Designing a Minibinder for a Burkholderiales Thioesterase Domain-Containing Protein

The target is a thioesterase domain-containing protein from Burkholderiales.

Target sequence: MTAIPAWASDALDLPGDEADRIRWEACLGAMPILAHLGASLDLSHRRIVRLALVQRTQAHAGGLGTDALNGAIIAGLIDCAMSVTGVLHLRGRTCGTVQLSIQFMKPVKAARPVVECVAVRRSSGVVFVEARLTEGRGRCSVLATGVVGAATLAARDSGGDGRSNWLDKVGAEPSVPSVPEAA

Starting binder sequence: SNNPYGPLSKEEAKEIIKRAMAKYGELTEEDIAFFEEAPQMLGINDVKAFEKAVIKVIRARVEEAKRAA

In silico complex, binder last:
């Protein structure tokens, strides 16, 4: 159990326990977008979703030869962290970014910046999220807010469809044929 | 599907999970149910990346079992 920083003190805990988060981290970390961005997912904290840039290429550089991180990469990392935060709090429902607002306050020059994201409120299939990008020693260079919402495909939410509620199946047993054998 | 950018099928996921468990150890029923659906839900299309994720969890469960013994 890691300490909760002041900026996240009013945020919601991630659902599930440590065993759940190990599974979720491994699988969500395999999404193709994370490989494309060069990012690594960390769900070890009970509240904070962390996404670290760990594979930097020249394509990640800012314009005009600076060593600062490109703003599009920063936005991509933040959007992914918010989407992961949202899907976890919506228990695996299909969801998408409704709103993303980013304040690029300082150039990001650290080798391995980390995006940290929390859910501050969940209401009726909508998750309000806050994120920050930190450099070493907790220096915050980027602030962001966002809204992640469940998809409008309500039929998937009403029928207990495994595709829309697969994270809700804690303790669910594998499907077992229940048709009695005439033998 | 034949779409090279489409996610792994549930059938492909089941086969990868089965092979990984045969080599590396057991998963819980919850792990198996989760991983069978995950490629379709998350767009995972890379066999090696998916298999690595499965193996990572198997190894965590094996370590948990060693501590319980």
């Amino acid at each position: 159990m890691t300490a909760i920083p002041a900026w996240a003190s009013d945020a919601l805990d991630l659902p599930g326990d440590e065993a759940d988060r190990i599974r979720w981290e491994a699988c969500l970390g395999a999404m193709p977008i994370l490989a494309h961005l060069g990012a690594s997912l960390d769900l070890s904290h009970r509240r904070i979703v962390r996404l670290a840039l760990v594979q930097r290429t020249q394509a990640h550089a800012g314009g005009l030869g600076t060593d600062a991180l490109n703003g599009a990469i920063i936005a991509g990392l933040i959007d992914c962290a918010m989407s992961v935060t949202g899907v976890l709090h919506l228990r695996g429902r299909t969801c998408g970014t409704v709103q993303l607002s980013i304040q690029f306050m300082k150039p990001v020059k650290a080798a391995r910046p980390v995006v940290e994201c929390v859910a501050v409120r969940r209401s009726s299939g909508v998750v309000f999220v806050e994120a920050r990008l930190t450099e070493g020693r907790g220096r915050c260079s980027v602030l962001a807010t966002g809204v992640v919402g469940a998809a409008t495909l309500a039929a998937r939410d009403s029928g207990g469809d495994g595709r829309s509620n697969w994270l809700d199946k804690v303790g669910a047993e594998p499907s077992v044929p229940s048709v009695p054998e005439a033998a | 599907s034949n779409n090279p950018y489409g996610p792994l099928s549930k059938e492909e996921a089941k086969e990868i999970i089965k092979r990984a468990m045969a080599k590396y150890g057991e998963l819980t029923e919850e792990d198996i149910a989760f991983f069978e659906e995950a490629p379709q839900m998350l767009g995972i299309n890379d066999v090696k990346a998916f298999e690595k994720a499965v193996i990572k969890v198997i190894r965590a469960r094996v370590e948990e079992a060693k501590r319980a013994a």

Every structure and binding outcome here is a computed prediction, with no experimental measurement behind it.

1. Do F35T, M41L and R61Y together improve predicted binding, or are they a liability? The binder's Phe35 rests against target Cys27, Met41 lies on target Arg163 and Trp166, and Arg61 hydrogen-bonds to the backbone of target Ala19. They are a serious liability, and the starting binder remains the working design. Leu41 keeps both contacts, but Thr35 only grazes Cys27 and Tyr61 finds no lasting partner. Either loss could be responsible.

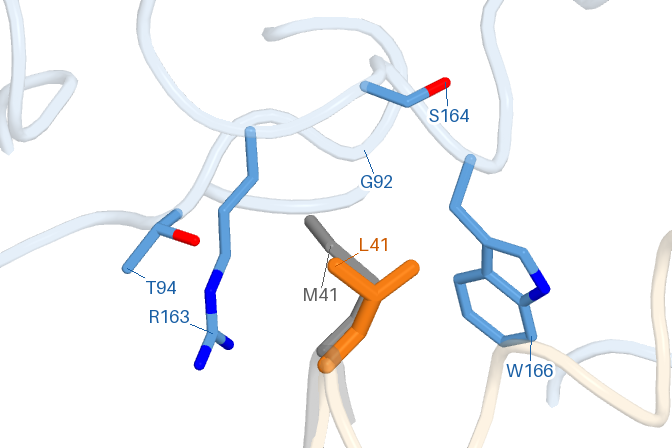
M41L with target Arg163 and Trp166, showing the old side chain in gray, the new one in orange and target residues in blue. Each close-up shows one of several predicted models, with close polar atoms joined by dashes; the text follows the consensus of the predictions, so the two can differ.

2. Can we make N3H, E26P and D46S without losing predicted binding? All three sit in binder loops, without steady target contact. Yes, binding should improve, and this variant becomes the working design. The new residues make no steady contact either, so the interface does not explain the gain, and no single mutation can be credited.

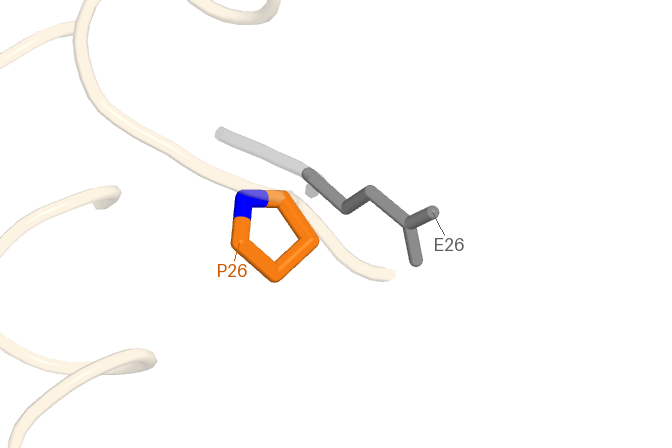
E26P, with no target residue near enough to draw.

3. Is the variant with E37A, N45F and A53M a predicted improvement or a regression? The binder's Glu37 lies against target Trp166, Asn45 brushes target Pro32, and Ala53 sits on target Ala26. It is a large regression, and we discard it. No reliable bound arrangement emerges. Methionine may crowd the spot that alanine fills, but the three effects cannot be separated.

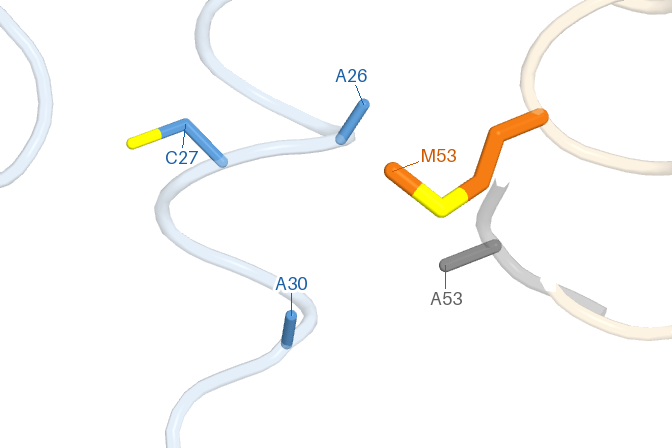
A53M with target Ala26, Cys27 and Ala30.

4. Would A60G be expected to bind more weakly or more strongly? Ala60, in the binder's third helix, touches target Ile22. Much more weakly, most likely, so alanine stays. Gly60 loses that contact and binder Arg61 loses its hydrogen bond, although binder Glu30 gains packing against target Arg23. Glycine removes a nonpolar methyl group and probably loosens the helix too.

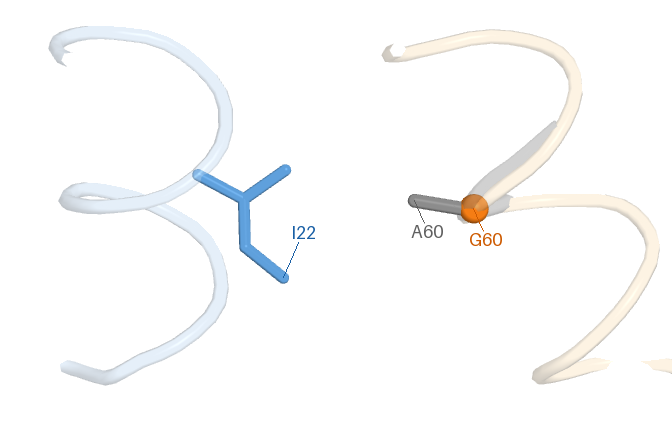
A60G with target Ile22.

5. Does A38N help predicted binding, or hurt it? Ala38, in the binder's second helix, lightly touches target Cys27 and Trp166. It hurts badly and is dropped. The variant has no dependable placement on the target. A larger, polar amide plausibly fits poorly between these largely nonpolar side chains.

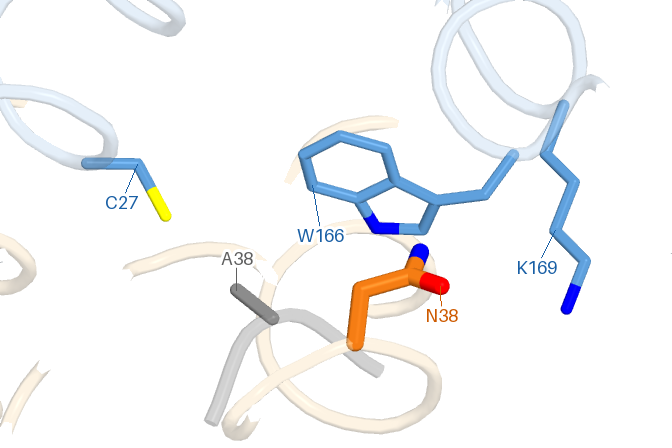
A38N overlaid on the working design's pose, with target Cys27, Trp166 and Lys169.

6. Can we introduce V57M and expect to keep binding? Val57, in the binder's third helix, just reaches target Ile22, Arg23 and Ala26. No, binding likely drops sharply, so valine stays. Met57 packs against target Ala19 and Ile22, but the binder shifts. Despite new contacts elsewhere, binder Phe34, Phe35 and Leu42 lose their hold on target Trp24, Cys27 and Leu28, respectively. The longer side chain seems to gain local contact at the expense of the central fit.

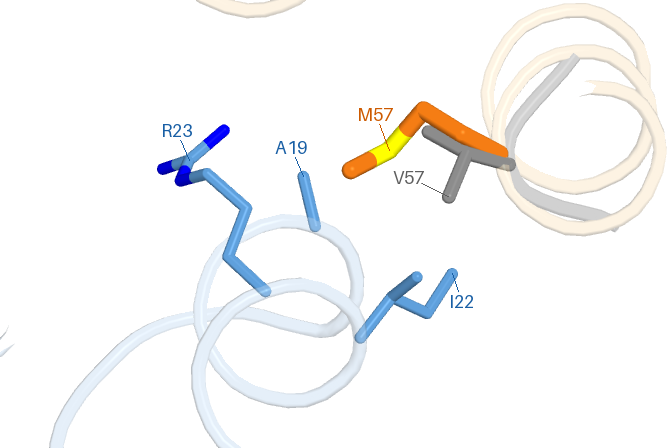
V57M with target Ala19, Ile22 and Arg23, the old binder overlaid on the new pose.

7. Is M41R a step forward or back in predicted binding? Met41, in the binder's second helix, leans on target Trp166. Neither; it performs on par, and we keep methionine. Arg41 still meets Trp166, while binder Ala38 gains packing on that ring and binder Glu30 on target Lys169. Arginine's long carbon stem can probably stand in for methionine.

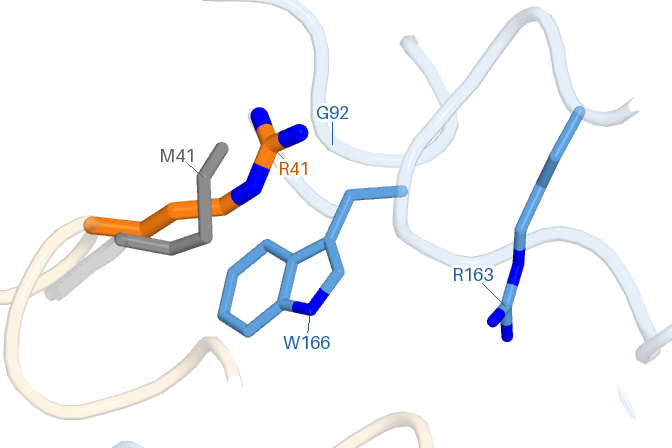
M41R with target Gly92, Arg163 and Trp166.

8. Would I44Y weaken or strengthen the modelled binding? Ile44, in a binder loop, nestles against target Ala30. It most likely weakens it greatly, and is not kept. The prediction settles on no convincing complex, perhaps because tyrosine's ring is too bulky for this spot.

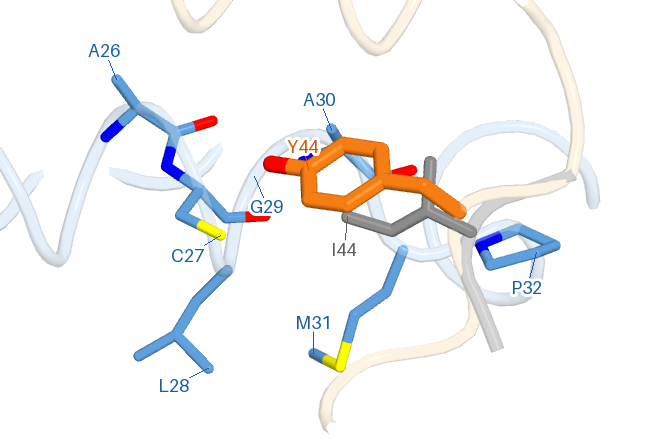
I44Y overlaid on the working design's pose, with target Cys27, Ala30, Met31 and Pro32.

9. Is F35M an asset or a liability for predicted binding? Phe35, in the binder's second helix, contacts target Cys27. It is an asset, and joins the working design. Met35 keeps that contact, while binder Ala38, Val57 and Arg61 gain packing on target Cys27, Arg23 and Ala19, respectively. A flexible chain in place of a rigid ring may let both helices settle closer.

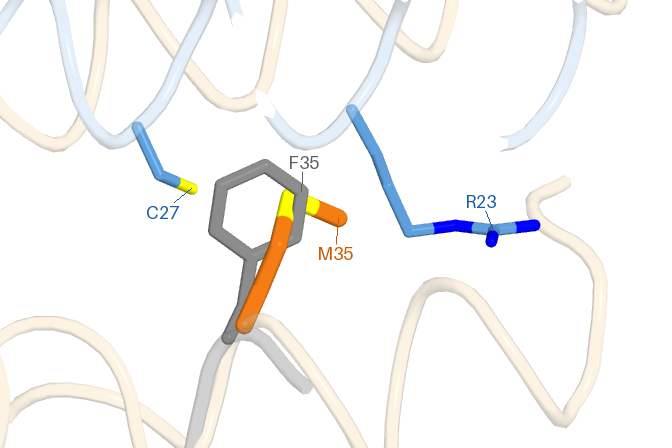
F35M with target Arg23 and Cys27.

10. Can we combine E30Q, M35L and I44V without a predicted loss of binding? The binder's Glu30 forms a salt bridge with target Arg23, Met35 touches target Cys27, and Ile44 meets target Ala30. No, binding likely falls steeply, and the variant is set aside. Val44 keeps its contact, but Gln30 loses the salt bridge and Leu35 scarcely reaches Cys27. Binder Lys56 also loses its salt bridge to target Glu25, and binder Arg61 lets go of Ala19. Lost charge pairing and looser packing may both contribute.

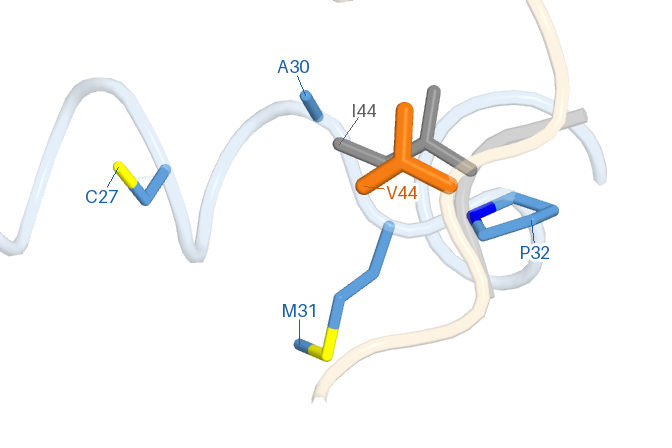
I44V with target Cys27, Ala30, Met31 and Pro32.

11. Does A38P count as an improvement or a regression in the predictions? The binder's Ala38 now fits against target Cys27 and Trp166. It is a major regression, so alanine remains. Pro38 keeps both contacts and binder Phe34 adds one with target Val170, so contacts alone do not explain it. Proline lacks a backbone amide hydrogen and may strain the helix.

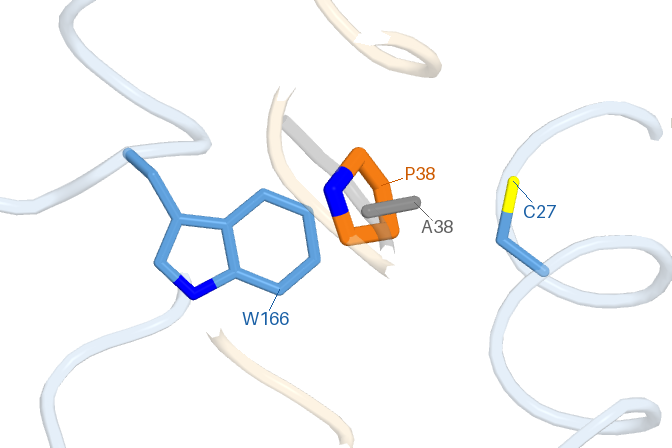
A38P with target Cys27 and Trp166.

12. Would D31N, I44T and K56L together make for weaker or stronger predicted binding? The binder's Asp31 pairs with target Arg23, Ile44 touches target Ala30, and Lys56 pairs with target Glu25 while resting on target Ala26. Far weaker, most likely, and none is kept. No trustworthy complex is predicted. The variant removes two salt-bridging charges and makes a nonpolar contact more polar, and any of these could matter.

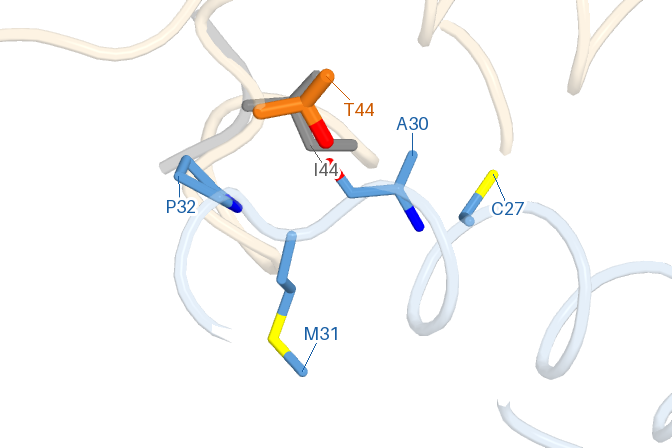
I44T overlaid on the working design's pose, with target Cys27, Ala30, Met31 and Pro32.

13. Do D31K, A38I and A53Y improve predicted binding, or undermine it? The binder's Asp31 pairs with target Arg23, Ala38 meets target Cys27 and Trp166, and Ala53 meets target Ala26. They undermine it severely and are rejected. The binder's position is left uncertain. Lysine could repel Arg23, and the two bulkier residues could crowd the interface, though no cause is isolated.

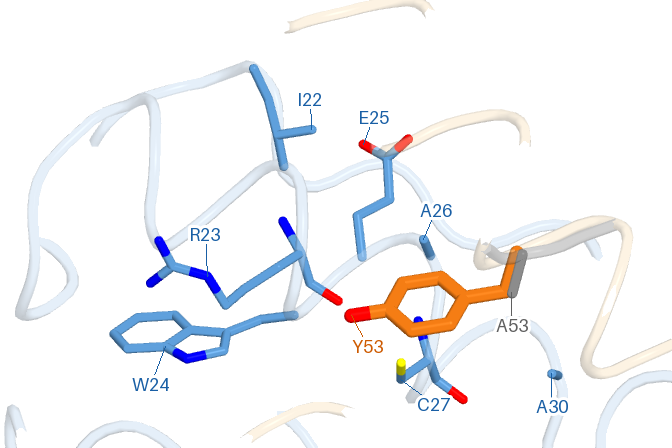
A53Y overlaid on the working design's pose, with target Glu25, Ala26, Cys27 and Ala30.

14. Can we make E37T and expect to retain binding? Glu37, in the binder's second helix, only skims target Trp166. Yes, binding should hold steady, though without a gain we keep glutamate. Thr37 makes no lasting contact, suggesting that this light touch contributes little.

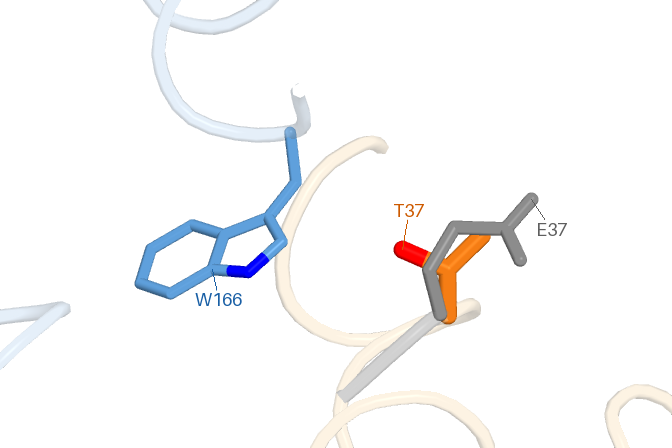
E37T with target Trp166.

15. Is M41L on its own a predicted improvement or a regression? The binder's Met41 rests on target Trp166. Neither; it is about equal, and the working design is unchanged. Leu41 preserves the contact, as another nonpolar side chain might. Although the background now differs, this points to F35T, R61Y or both as the trouble in the first variant.

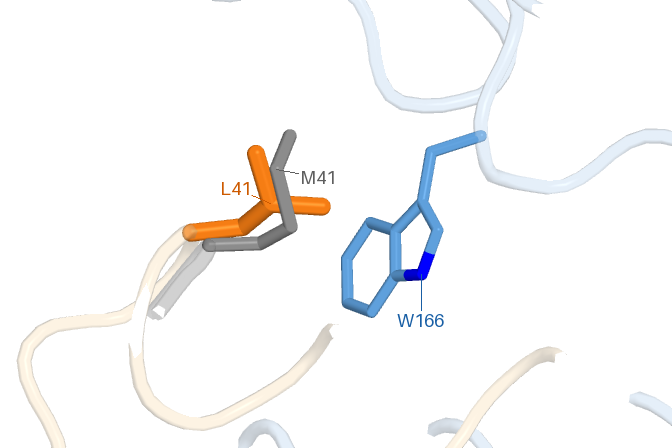
M41L with target Trp166.

The best design carries N3H, E26P, F35M and D46S, and is predicted to bind far better than the start, with a confidently modelled interface.

Final binder sequence: SNHPYGPLSKEEAKEIIKRAMAKYGPLTEEDIAFMEEAPQMLGINSVKAFEKAVIKVIRARVEEAKRAA

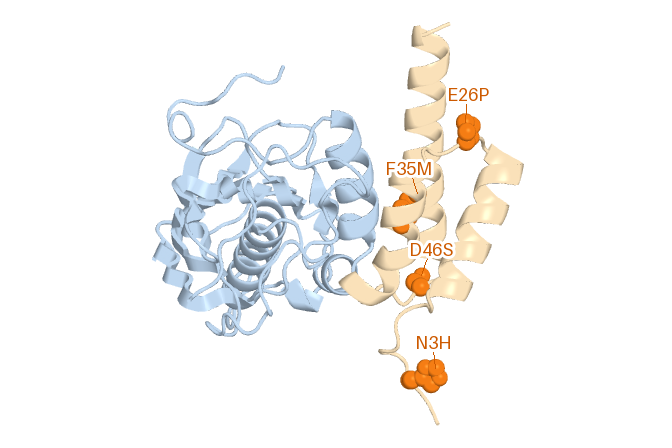
The final complex, with the target in pale blue, the binder in pale orange and side chains that differ from the start as orange spheres.

What does this target want from a binder? The predictions favor a close nonpolar fit around its Cys27 and Trp166. Binder Phe34 and Leu42, neither mutated here, each span both residues and their neighbors. Position 35 does better with methionine than phenylalanine, and position 38 favors alanine over asparagine or proline. Binder Ile44, Ala53, Val57 and Ala60 follow the target helix from Ala30 back to Ile22 with compact nonpolar side chains.

Around that core, the favored design pairs binder Glu30 and Asp31 with target Arg23, pairs binder Lys56 with target Glu25, and hydrogen-bonds binder Arg61 to the backbone of target Ala19. These residues were changed only in combinations, so their individual worth is uncertain. Binder position 41 accepts methionine, leucine or arginine against Trp166, and position 37 tolerates threonine. The predictions argue against added bulk at binder positions 44 and 57, and possibly 53, against glycine at 60, and against giving up the salt bridges.